Designing a minibinder for a Sphingomicrobium histidine phosphatase family protein

The target is a histidine phosphatase family protein from Sphingomicrobium, and the sequence used here may represent a single domain. Its binding site is made mostly of loops around an arginine-rich pocket, with lysines and a tryptophan nearby. Every structure and binding effect described here is computed; none has been measured.

Target sequence: MPELYLLRHAKSDWGDHRLADIDRPLSPRGVKAAAQMGAFLQDIAPPDLIWASNAVRVQQTVSGLRKAFPELPAPVTVPSIYGASYAGLLDLVRQARCDRLMLVGHNPGMEELATRLTRGSNGPGRSVMVRKYPTAALAEILFDCQWSELDTGMAELKRFTRPKDL

Starting binder, 79 residues: MTRKERDQARAWILAERNELLGGNLSPDEARAKVRAMSDEQLVALLRRMPRHVVADIVDEDDDDDETELQRRLRALYRR

Predicted starting complex, target first:
């Protein structure tokens, strides 16, 4: 069964008001949260492919994961993830050709995709996820169709993990 | 509004505000202008922003307390 890991980038630093949004980096708390999530990934099945937005905060999130867990694959930068709608993210995910994809991106597209794919799932943490999808949170989603066939309601939420859960 | 909520809203508006606030404002002028805005004015500004920017301002932390303003802003980006 293919698995989709949806990771929202870690907490941003808002201190430099002159930066364009795409250039805004992680805060110190965001760096810590990325490390925590990287350590957590050692306890579960790791992704075999990582797709990441070209936003600095996303690239830094993945760097923090890999510093904690060096065996993670290097990210493939996918610019279309930046600011993508749920529909754009779904079209991208349908092109995957792997066993376990991690997509690192942004809300609201990330939370909407997770919510729509798992509609009707009784999986643990879905009510928590639907209420709020904070930075550095990870949804583990699984389905028994091909990537190209993935659509609303076809997936189960295996687990929703936030940094504060660790 | 809590201090954290005010600081997040200020940071977001300051990041985009020269165009939205009517020109090249000093930091003090921008803060004064944003501080004077009603909730309706803030909501109107946020409708002009990319949804992923709004989400990072209003929905990045994992606490359960949510102000009336944050609830209104969350509704904007979840449409």
């Amino acid at each position: 069964m293919p698995e989709l890991y949806l990771l929202r980038h870690a907490k941003s630093d808002w201190g430099d008001h002159r930066l364009a949004d795409i250039d805004r980096p992680l805060s110190p708390r965001g760096v810590k949260a990325a490390a925590q999530m990287g350590a957590f990934l050692q306890d579960i099945a790791p992704p075999d492919l990582i797709w990441a937005s070209n936003a600095v905060r996303v690239q830094q999130t993945v760097s923090g994961l890999r510093k904690a867990f060096p065996e993670l694959p290097a990210p493939v930068t996918v610019p279309s993830i930046y600011g993508a709608s749920y529909a754009g993210l779904l079209d991208l995910v349908r092109q995957a050709r792997c066993d376990r994809l991690m997509l690192v991106g942004h809300n609201p597209g990330m939370e909407e995709l997770a919510t729509r794919l798992t509609r009707g799932s009784n999986g643990p943490g879905r009510s928590v996820m639907v209420r709020k999808y904070p930075t550095a949170a990870l949804a583990e989603i699984l389905f028994d169709c091909q990537w190209s066939e993935l659509d609303t309601g076809m997936a189960e939420l295996k687990r929703f993990t936030r940094p504060k859960d660790l | 509004m809590t201090r954290k909520e005010r600081d997040q809203a200020r940071a977001w508006i300051l990041a985009e505000r020269n165009e939205l606030l009517g020109g090249n404002l000093s930091p003090d002028e921008a803060r004064a202008k944003v501080r004077a805005m009603s909730d309706e004015q803030l909501v109107a500004l946020l409708r002009r922003m990319p949804r992923h920017v709004v989400a990072d301002i209003v929905d990045e932390d994992d606490d359960d307390d949510e102000t009336e303003l944050q609830r209104r802003l969350r509704a904007l980006y979840r449409r």

At the start, the binder's first helix lies against target Trp14 and His17, its fourth helix reaches the pocket at target Arg8, Arg24 and Arg57, and the acidic loop that follows meets target Lys11 and Lys132. Each variant is made from, and compared with, the working design, meaning the best so far. All swaps are in the binder.

Variant 1. Q: Binder Asp56, in the fourth helix, forms salt bridges with target Arg8, Arg24 and Arg57, hydrogen-bonds to His9 and touches Trp14, with the like-charged Asp21 close by. What does Asp56Tyr do?
A: It brings a large predicted loss, and the starting design stays. The binder cannot be placed with confidence. A bulky, neutral ring probably neither fits the pocket nor balances its positive charge.

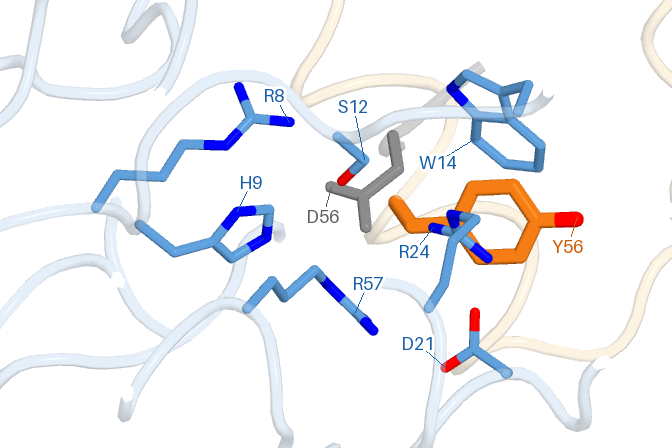
Asp56Tyr is overlaid on the earlier pose near target Arg8, His9, Arg24 and Arg57, with the old side chain gray, the new one orange and target residues blue. Here and below, any dashes link polar atoms that lie close in one sampled model; the text counts only contacts that most of the models share.

Variant 2. Q: Binder Ala55, next door in the same helix, rests against target Asn107. How does Ala55Tyr fare?
A: The result is a predicted loss, so the swap is dropped. Again no reliable pose emerges. A space that suits a methyl group may be too tight for tyrosine.

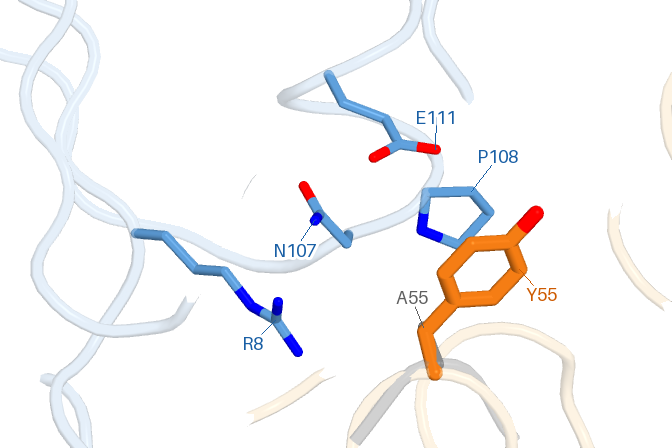
Ala55Tyr is shown with target Arg8, Asn107, Pro108 and Glu111.

Variant 3. Q: In the binder's loop, Asp61 pairs with target Lys11 and Asp63 with Lys132, and both make backbone hydrogen bonds to Lys132. What follows from Asp61Ala/Asp63Ser?
A: Predicted binding is essentially unchanged, and neither swap is kept. Ala61 has no lasting contact and Ser63 only grazes Lys132, while binder Asp59 and Arg78 pick up contacts with target Arg8 and Val130. The lost salt bridges may be worth little, or the new contacts may offset them.

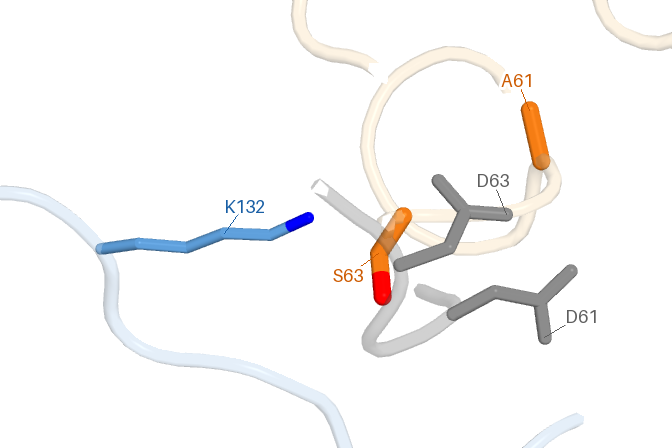
Asp61Ala/Asp63Ser is shown near target Lys132, with the old binder overlaid on the new pose.

Variant 4. Q: Binder Arg51, early in the fourth helix, leans on target Pro108. What is the effect of Arg51Pro?
A: A predicted gain makes this the working design. Pro51 keeps the Pro108 contact, and binder Ala9 now meets target Trp14, although binder Arg6 comes near the like-charged target Arg29. Proline is often comfortable at the start of a helix and may steady this one while still offering a nonpolar surface.

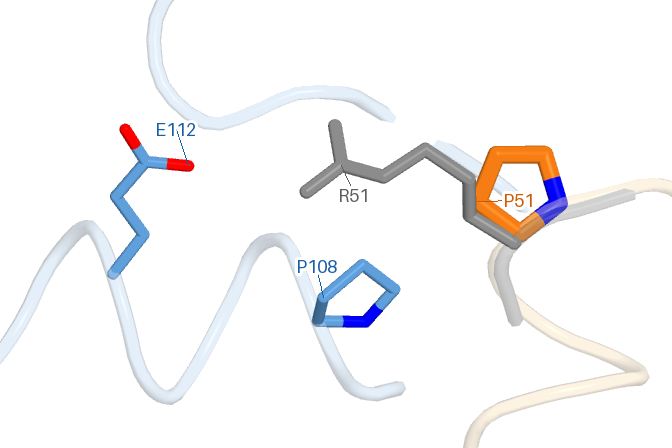
Arg51Pro is shown with target Pro108 and Glu112.

Variant 5. Q: Binder Glu16, in the first helix, has no consistent contact with the target. What happens with Glu16Phe?
A: The swap gives a predicted loss and is discarded. Phe16 finds no lasting partner either, and the binder shifts. Its Met1 and Ala9 leave target Trp14, while Asp59 and Tyr77 reach target Arg8 and Pro108. Trading a charge for an aromatic ring may disturb how the first helix sits.

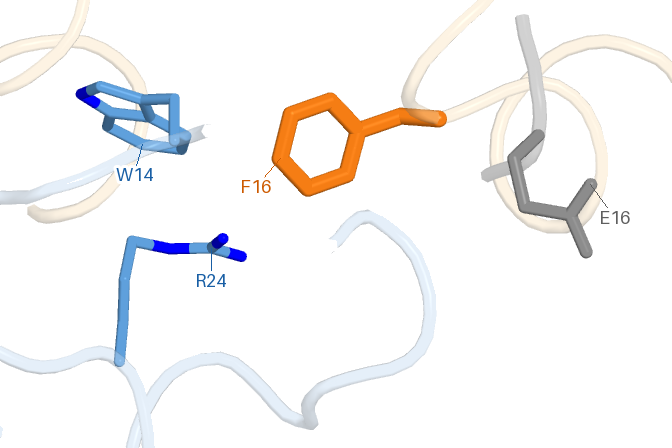
Glu16Phe is shown with target Trp14 and Arg24.

Variant 6. Q: Binder Asp56 still sits among the target's pocket arginines, touching His9 and Trp14. How does Asp56Trp compare?
A: The predicted loss is large, and Asp56 stays. No dependable pose is found. Like tyrosine, tryptophan is probably too big and lacks the charge the pocket suits.

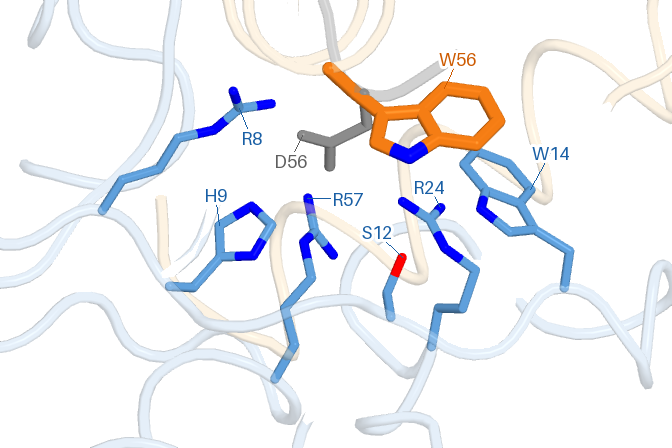
Asp56Trp is overlaid on the earlier pose near target Arg8, His9, Trp14, Arg24 and Arg57.

Variant 7. Q: Binder Arg10, in the first helix, just brushes target Trp14, and loop residue Asp63 forms salt bridges with target Arg131 and Lys132. What does Arg10Lys/Asp63Glu do?
A: Together they yield a predicted gain, and both are carried forward. Lys10 settles against Trp14, as does binder Arg6, while Glu63 holds no stable contact. Binder Glu60 engages target Lys11 and Lys132, though Asp56 loses its bridge to Arg24. Better packing around the tryptophan may help, but neither swap can be credited alone.

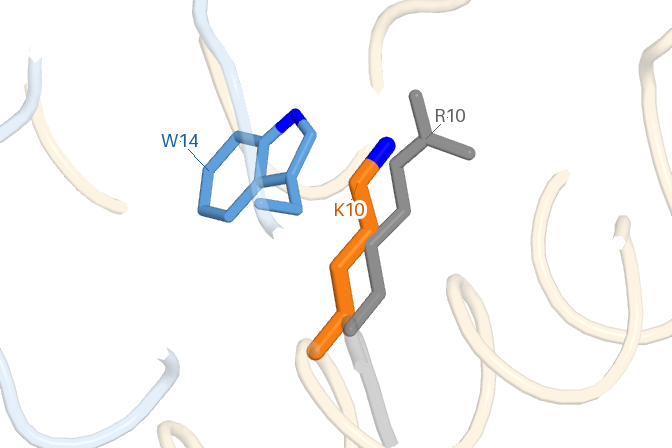
Arg10Lys is shown with target Trp14.

Variant 8. Q: Binder Leu14, in the first helix, has no regular target partner in the working design. What comes of Leu14Tyr?
A: This is a predicted gain, and Tyr14 joins the working design. Its ring lies against target Asp21 and the pose moves. Binder Ile13 now meets target His17 and binder Arg17 hydrogen-bonds to the backbone of target Arg18, while binder Met1 and Arg6 leave Trp14. Tyrosine's reach and polar tip may help seat the helix along this loop.

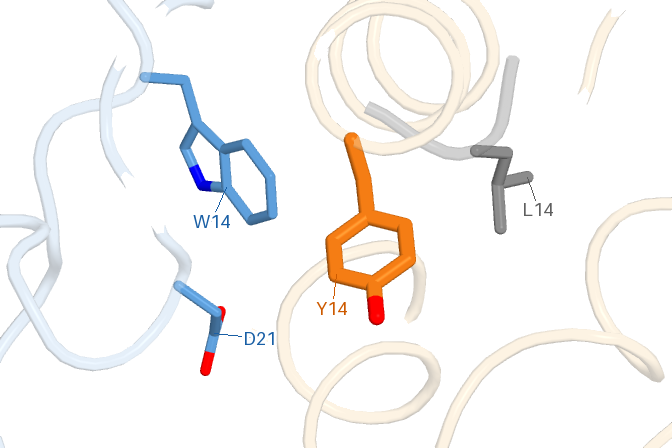
Leu14Tyr is shown with target Trp14 and Asp21, with the old binder overlaid on the new pose.

Variant 9. Q: Binder Glu16 now lightly touches target His17. How does Glu16Phe fare in this setting?
A: It causes a large predicted loss and is not kept. Phe16 contacts target Trp14 and Asp21, but the pose changes: binder Lys10 leaves Trp14, and binder Trp12 moves from His17 to Trp14. The ring's new contacts seem to come at the cost of a better helix placement.

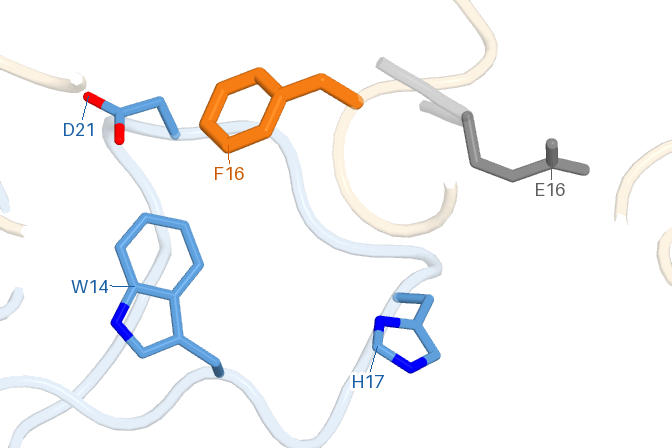
Glu16Phe is shown with target Trp14, His17 and Asp21.

Variant 10. Q: Binder Asp62, in the loop, forms salt bridges with target Arg162 and Lys164 and nestles against Pro134. What does Asp62Gln do?
A: A large predicted loss follows, so Asp62 remains. Gln62 makes only a backbone hydrogen bond to target Lys132. The binder shifts, and its Lys10 and Trp12 lose target Trp14 and His17. The negative charge probably anchors the loop in a way a neutral amide cannot.

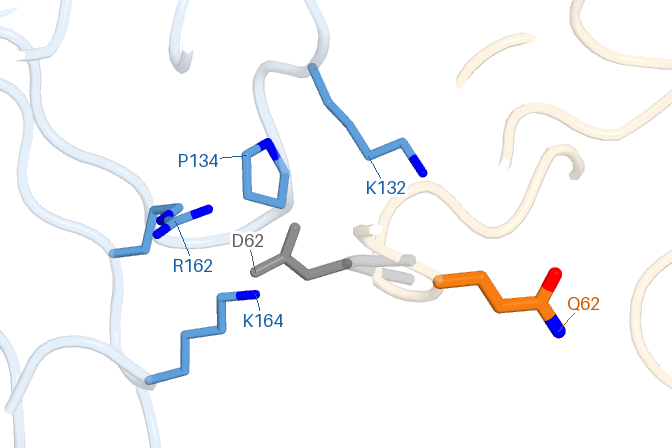
Asp62Gln is shown with target Lys132, Pro134, Arg162 and Lys164.

Variant 11. Q: Binder Lys10 lies against target Trp14, close to the like-charged Lys11. What is the outcome of Lys10Ile?
A: The variant is set aside with a large predicted loss. Ile10 makes no lasting contact. Binder Trp12 and Ile13 lose their hold on the target's Trp14–His17 loop, and Gln8 and Ala11 touch it instead. A short, branched side chain may be unable to lie along the ring as lysine does.

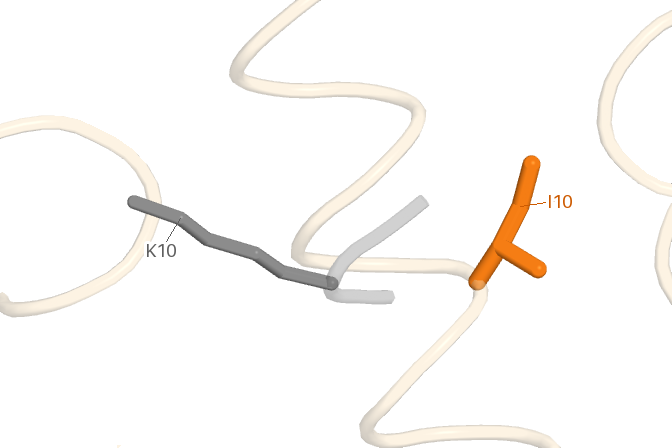
Lys10Ile is shown with the old binder overlaid on the new pose and no target residue near enough to draw.

Variant 12. Q: With binder Lys10 still beside target Trp14 and Lys11, what does the charge reversal Lys10Glu do?
A: It too produces a large predicted loss, and Lys10 stays. Glu10 finds no stable partner, the pose moves, and the first helix trades contacts much as with isoleucine. Being long and positive, which suits an aromatic face, appears to matter more here than complementing Lys11.

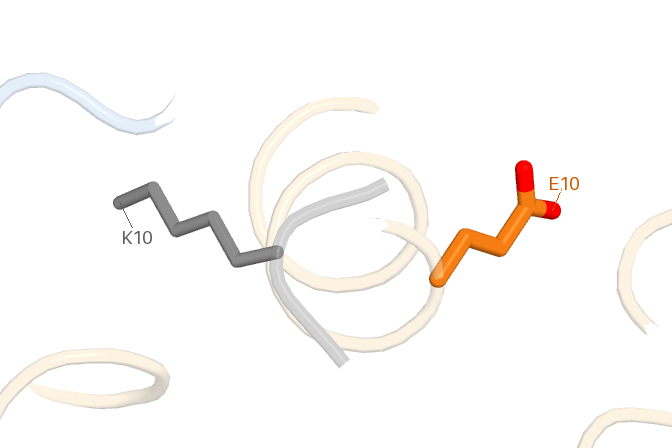
Lys10Glu is shown with the old binder overlaid on the new pose and no target residue within drawing range.

Variant 13. Q: Binder Asp56 currently bridges to target Arg8, Arg24 and Arg57 and hydrogen-bonds to His9. What about Asp56Glu?
A: The predicted loss is large, leaving the working design as it was. Glu56 keeps Arg8, Arg57 and His9 and adds Ser12 and Trp14, but misses Arg24. Binder Ala55 and Asp59 lose backbone hydrogen bonds to Arg8, and Glu60 loses its bond to Ser12. The extra methylene probably nudges these neighbors out of place, so size seems to matter as well as charge.

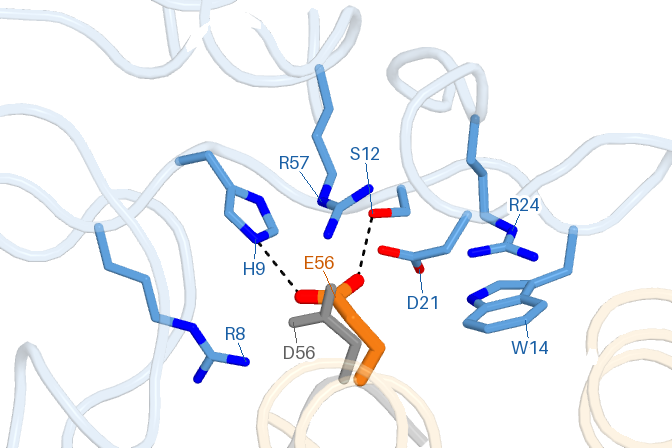
Asp56Glu is shown with target Arg8, His9, Ser12, Trp14, Arg24 and Arg57.

Variant 14. Q: Binder Glu63, in the loop, makes only glancing contact with target Lys132. What does Glu63Gly do?
A: There is no appreciable predicted change, and Glu63 is retained. Gly63 makes a backbone hydrogen bond to Lys132. The side chain here seems to contribute little.

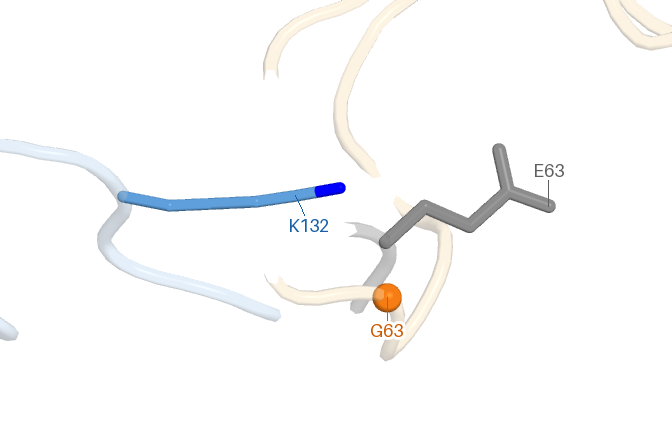
Glu63Gly is shown with target Lys132.

Variant 15. Q: Binder Asp65, further along the loop, forms a salt bridge with target Arg131. How does Asp65Gly fare?
A: It gives a predicted gain and enters the working design. Gly65 has no persistent target contact, so the contacts do not explain the result. Glycine may relax the loop or ease repulsion among its crowded acids.

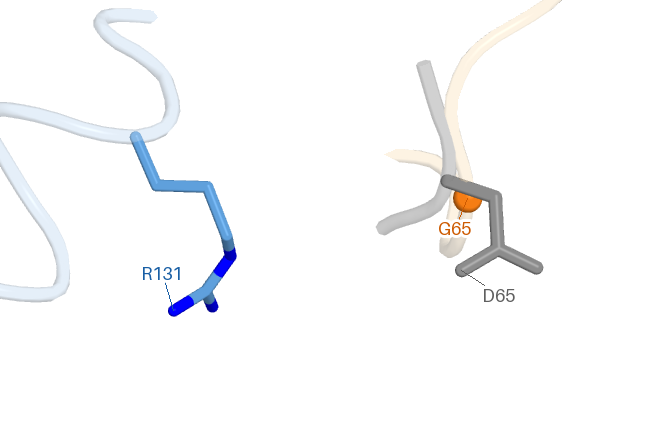
Asp65Gly is shown with target Arg131.

Variant 16. Q: Binder Glu16 skims target His17, while Ala55 touches target Asn107 and makes a backbone hydrogen bond to Arg8. What follows from Glu16Phe/Ala55Ser?
A: The pair brings a large predicted loss, and neither swap is kept. No trustworthy pose is obtained. Phe16 was unfavorable by itself in earlier designs and could account for this, so serine's own effect is unknown.

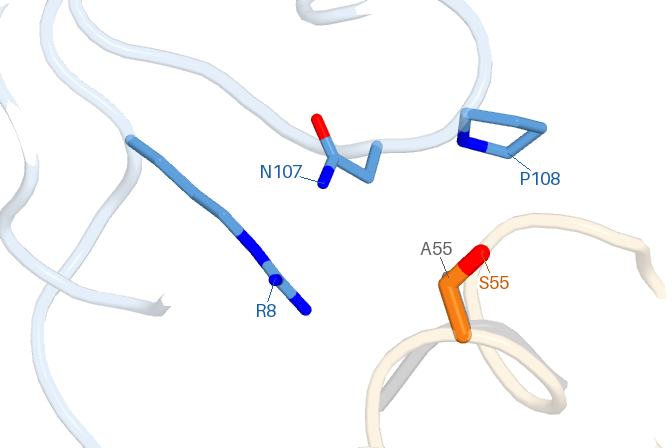
Ala55Ser is shown with target Arg8, Asn107 and Pro108.

Variant 17. Q: Binder Pro27, in the second helix, makes no sustained target contact. What does Pro27Ala do?
A: The outcome is a large predicted loss, and Pro27 stays. Ala27 also has no lasting contact, yet binder Lys10 and Trp12 lose target Trp14 and His17, and binder Gln8 meets Trp14 instead. The effect is presumably indirect, with proline shaping the fold that positions the first helix.

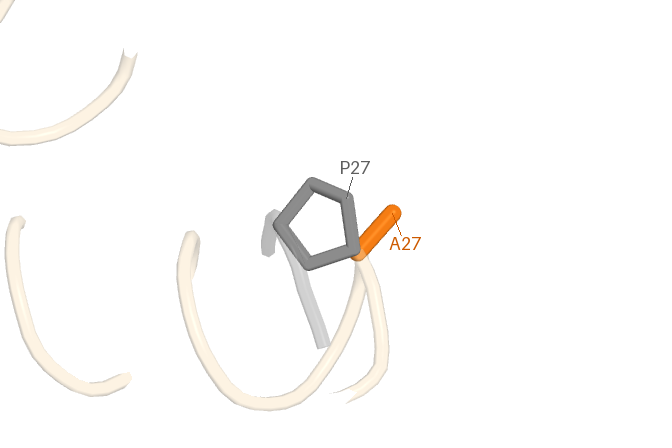
Pro27Ala is shown with the old binder overlaid on the new pose and no target residue close enough to appear.

The best design overall is variant 15, carrying Arg10Lys/Leu14Tyr/Arg51Pro/Asp63Glu/Asp65Gly. It shows a large predicted gain over the start, and its interface is modelled with confidence.

Final binder: MTRKERDQAKAWIYAERNELLGGNLSPDEARAKVRAMSDEQLVALLRRMPPHVVADIVDEDDEDGETELQRRLRALYRR

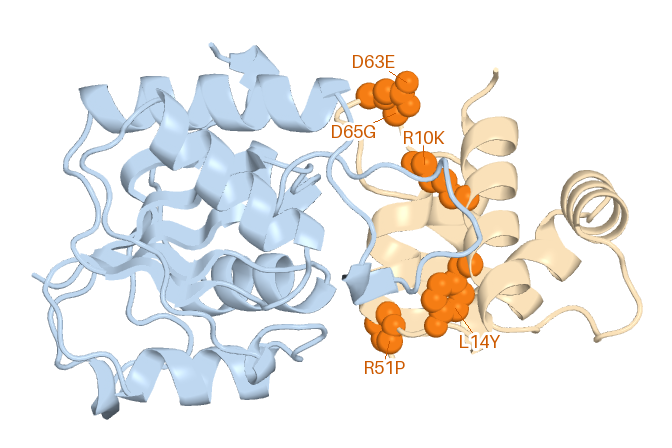
The whole final complex is shown with the target pale blue, the binder pale orange and side chains that differ from the start as orange spheres.

For this target, the predictions favor a short acid, aspartate, at binder position 56, facing target Arg8, His9, Arg24 and Arg57, and another at 62, facing Arg162 and Lys164. Beside the pocket they favor a small alanine at 55 and proline at 51 against target Pro108. Binder His52 also hydrogen-bonds to target Asp21 and Tyr82, and Glu60 to Ser12, Trp14 and Thr135, though neither was varied.

In the first helix, they favor the long, positive Lys10 against target Trp14 and the aromatic Tyr14 against Asp21, with binder Trp12, Ile13 and Arg17 covering the loop between those target residues. Positions 61 and 63 appear tolerant, and glycine is preferred to aspartate at 65.

The predictions argue against enlarging residue 56, even to glutamate, and against tyrosine at 55, phenylalanine at 16, isoleucine or glutamate at 10, a neutral glutamine at 62 and alanine in place of Pro27.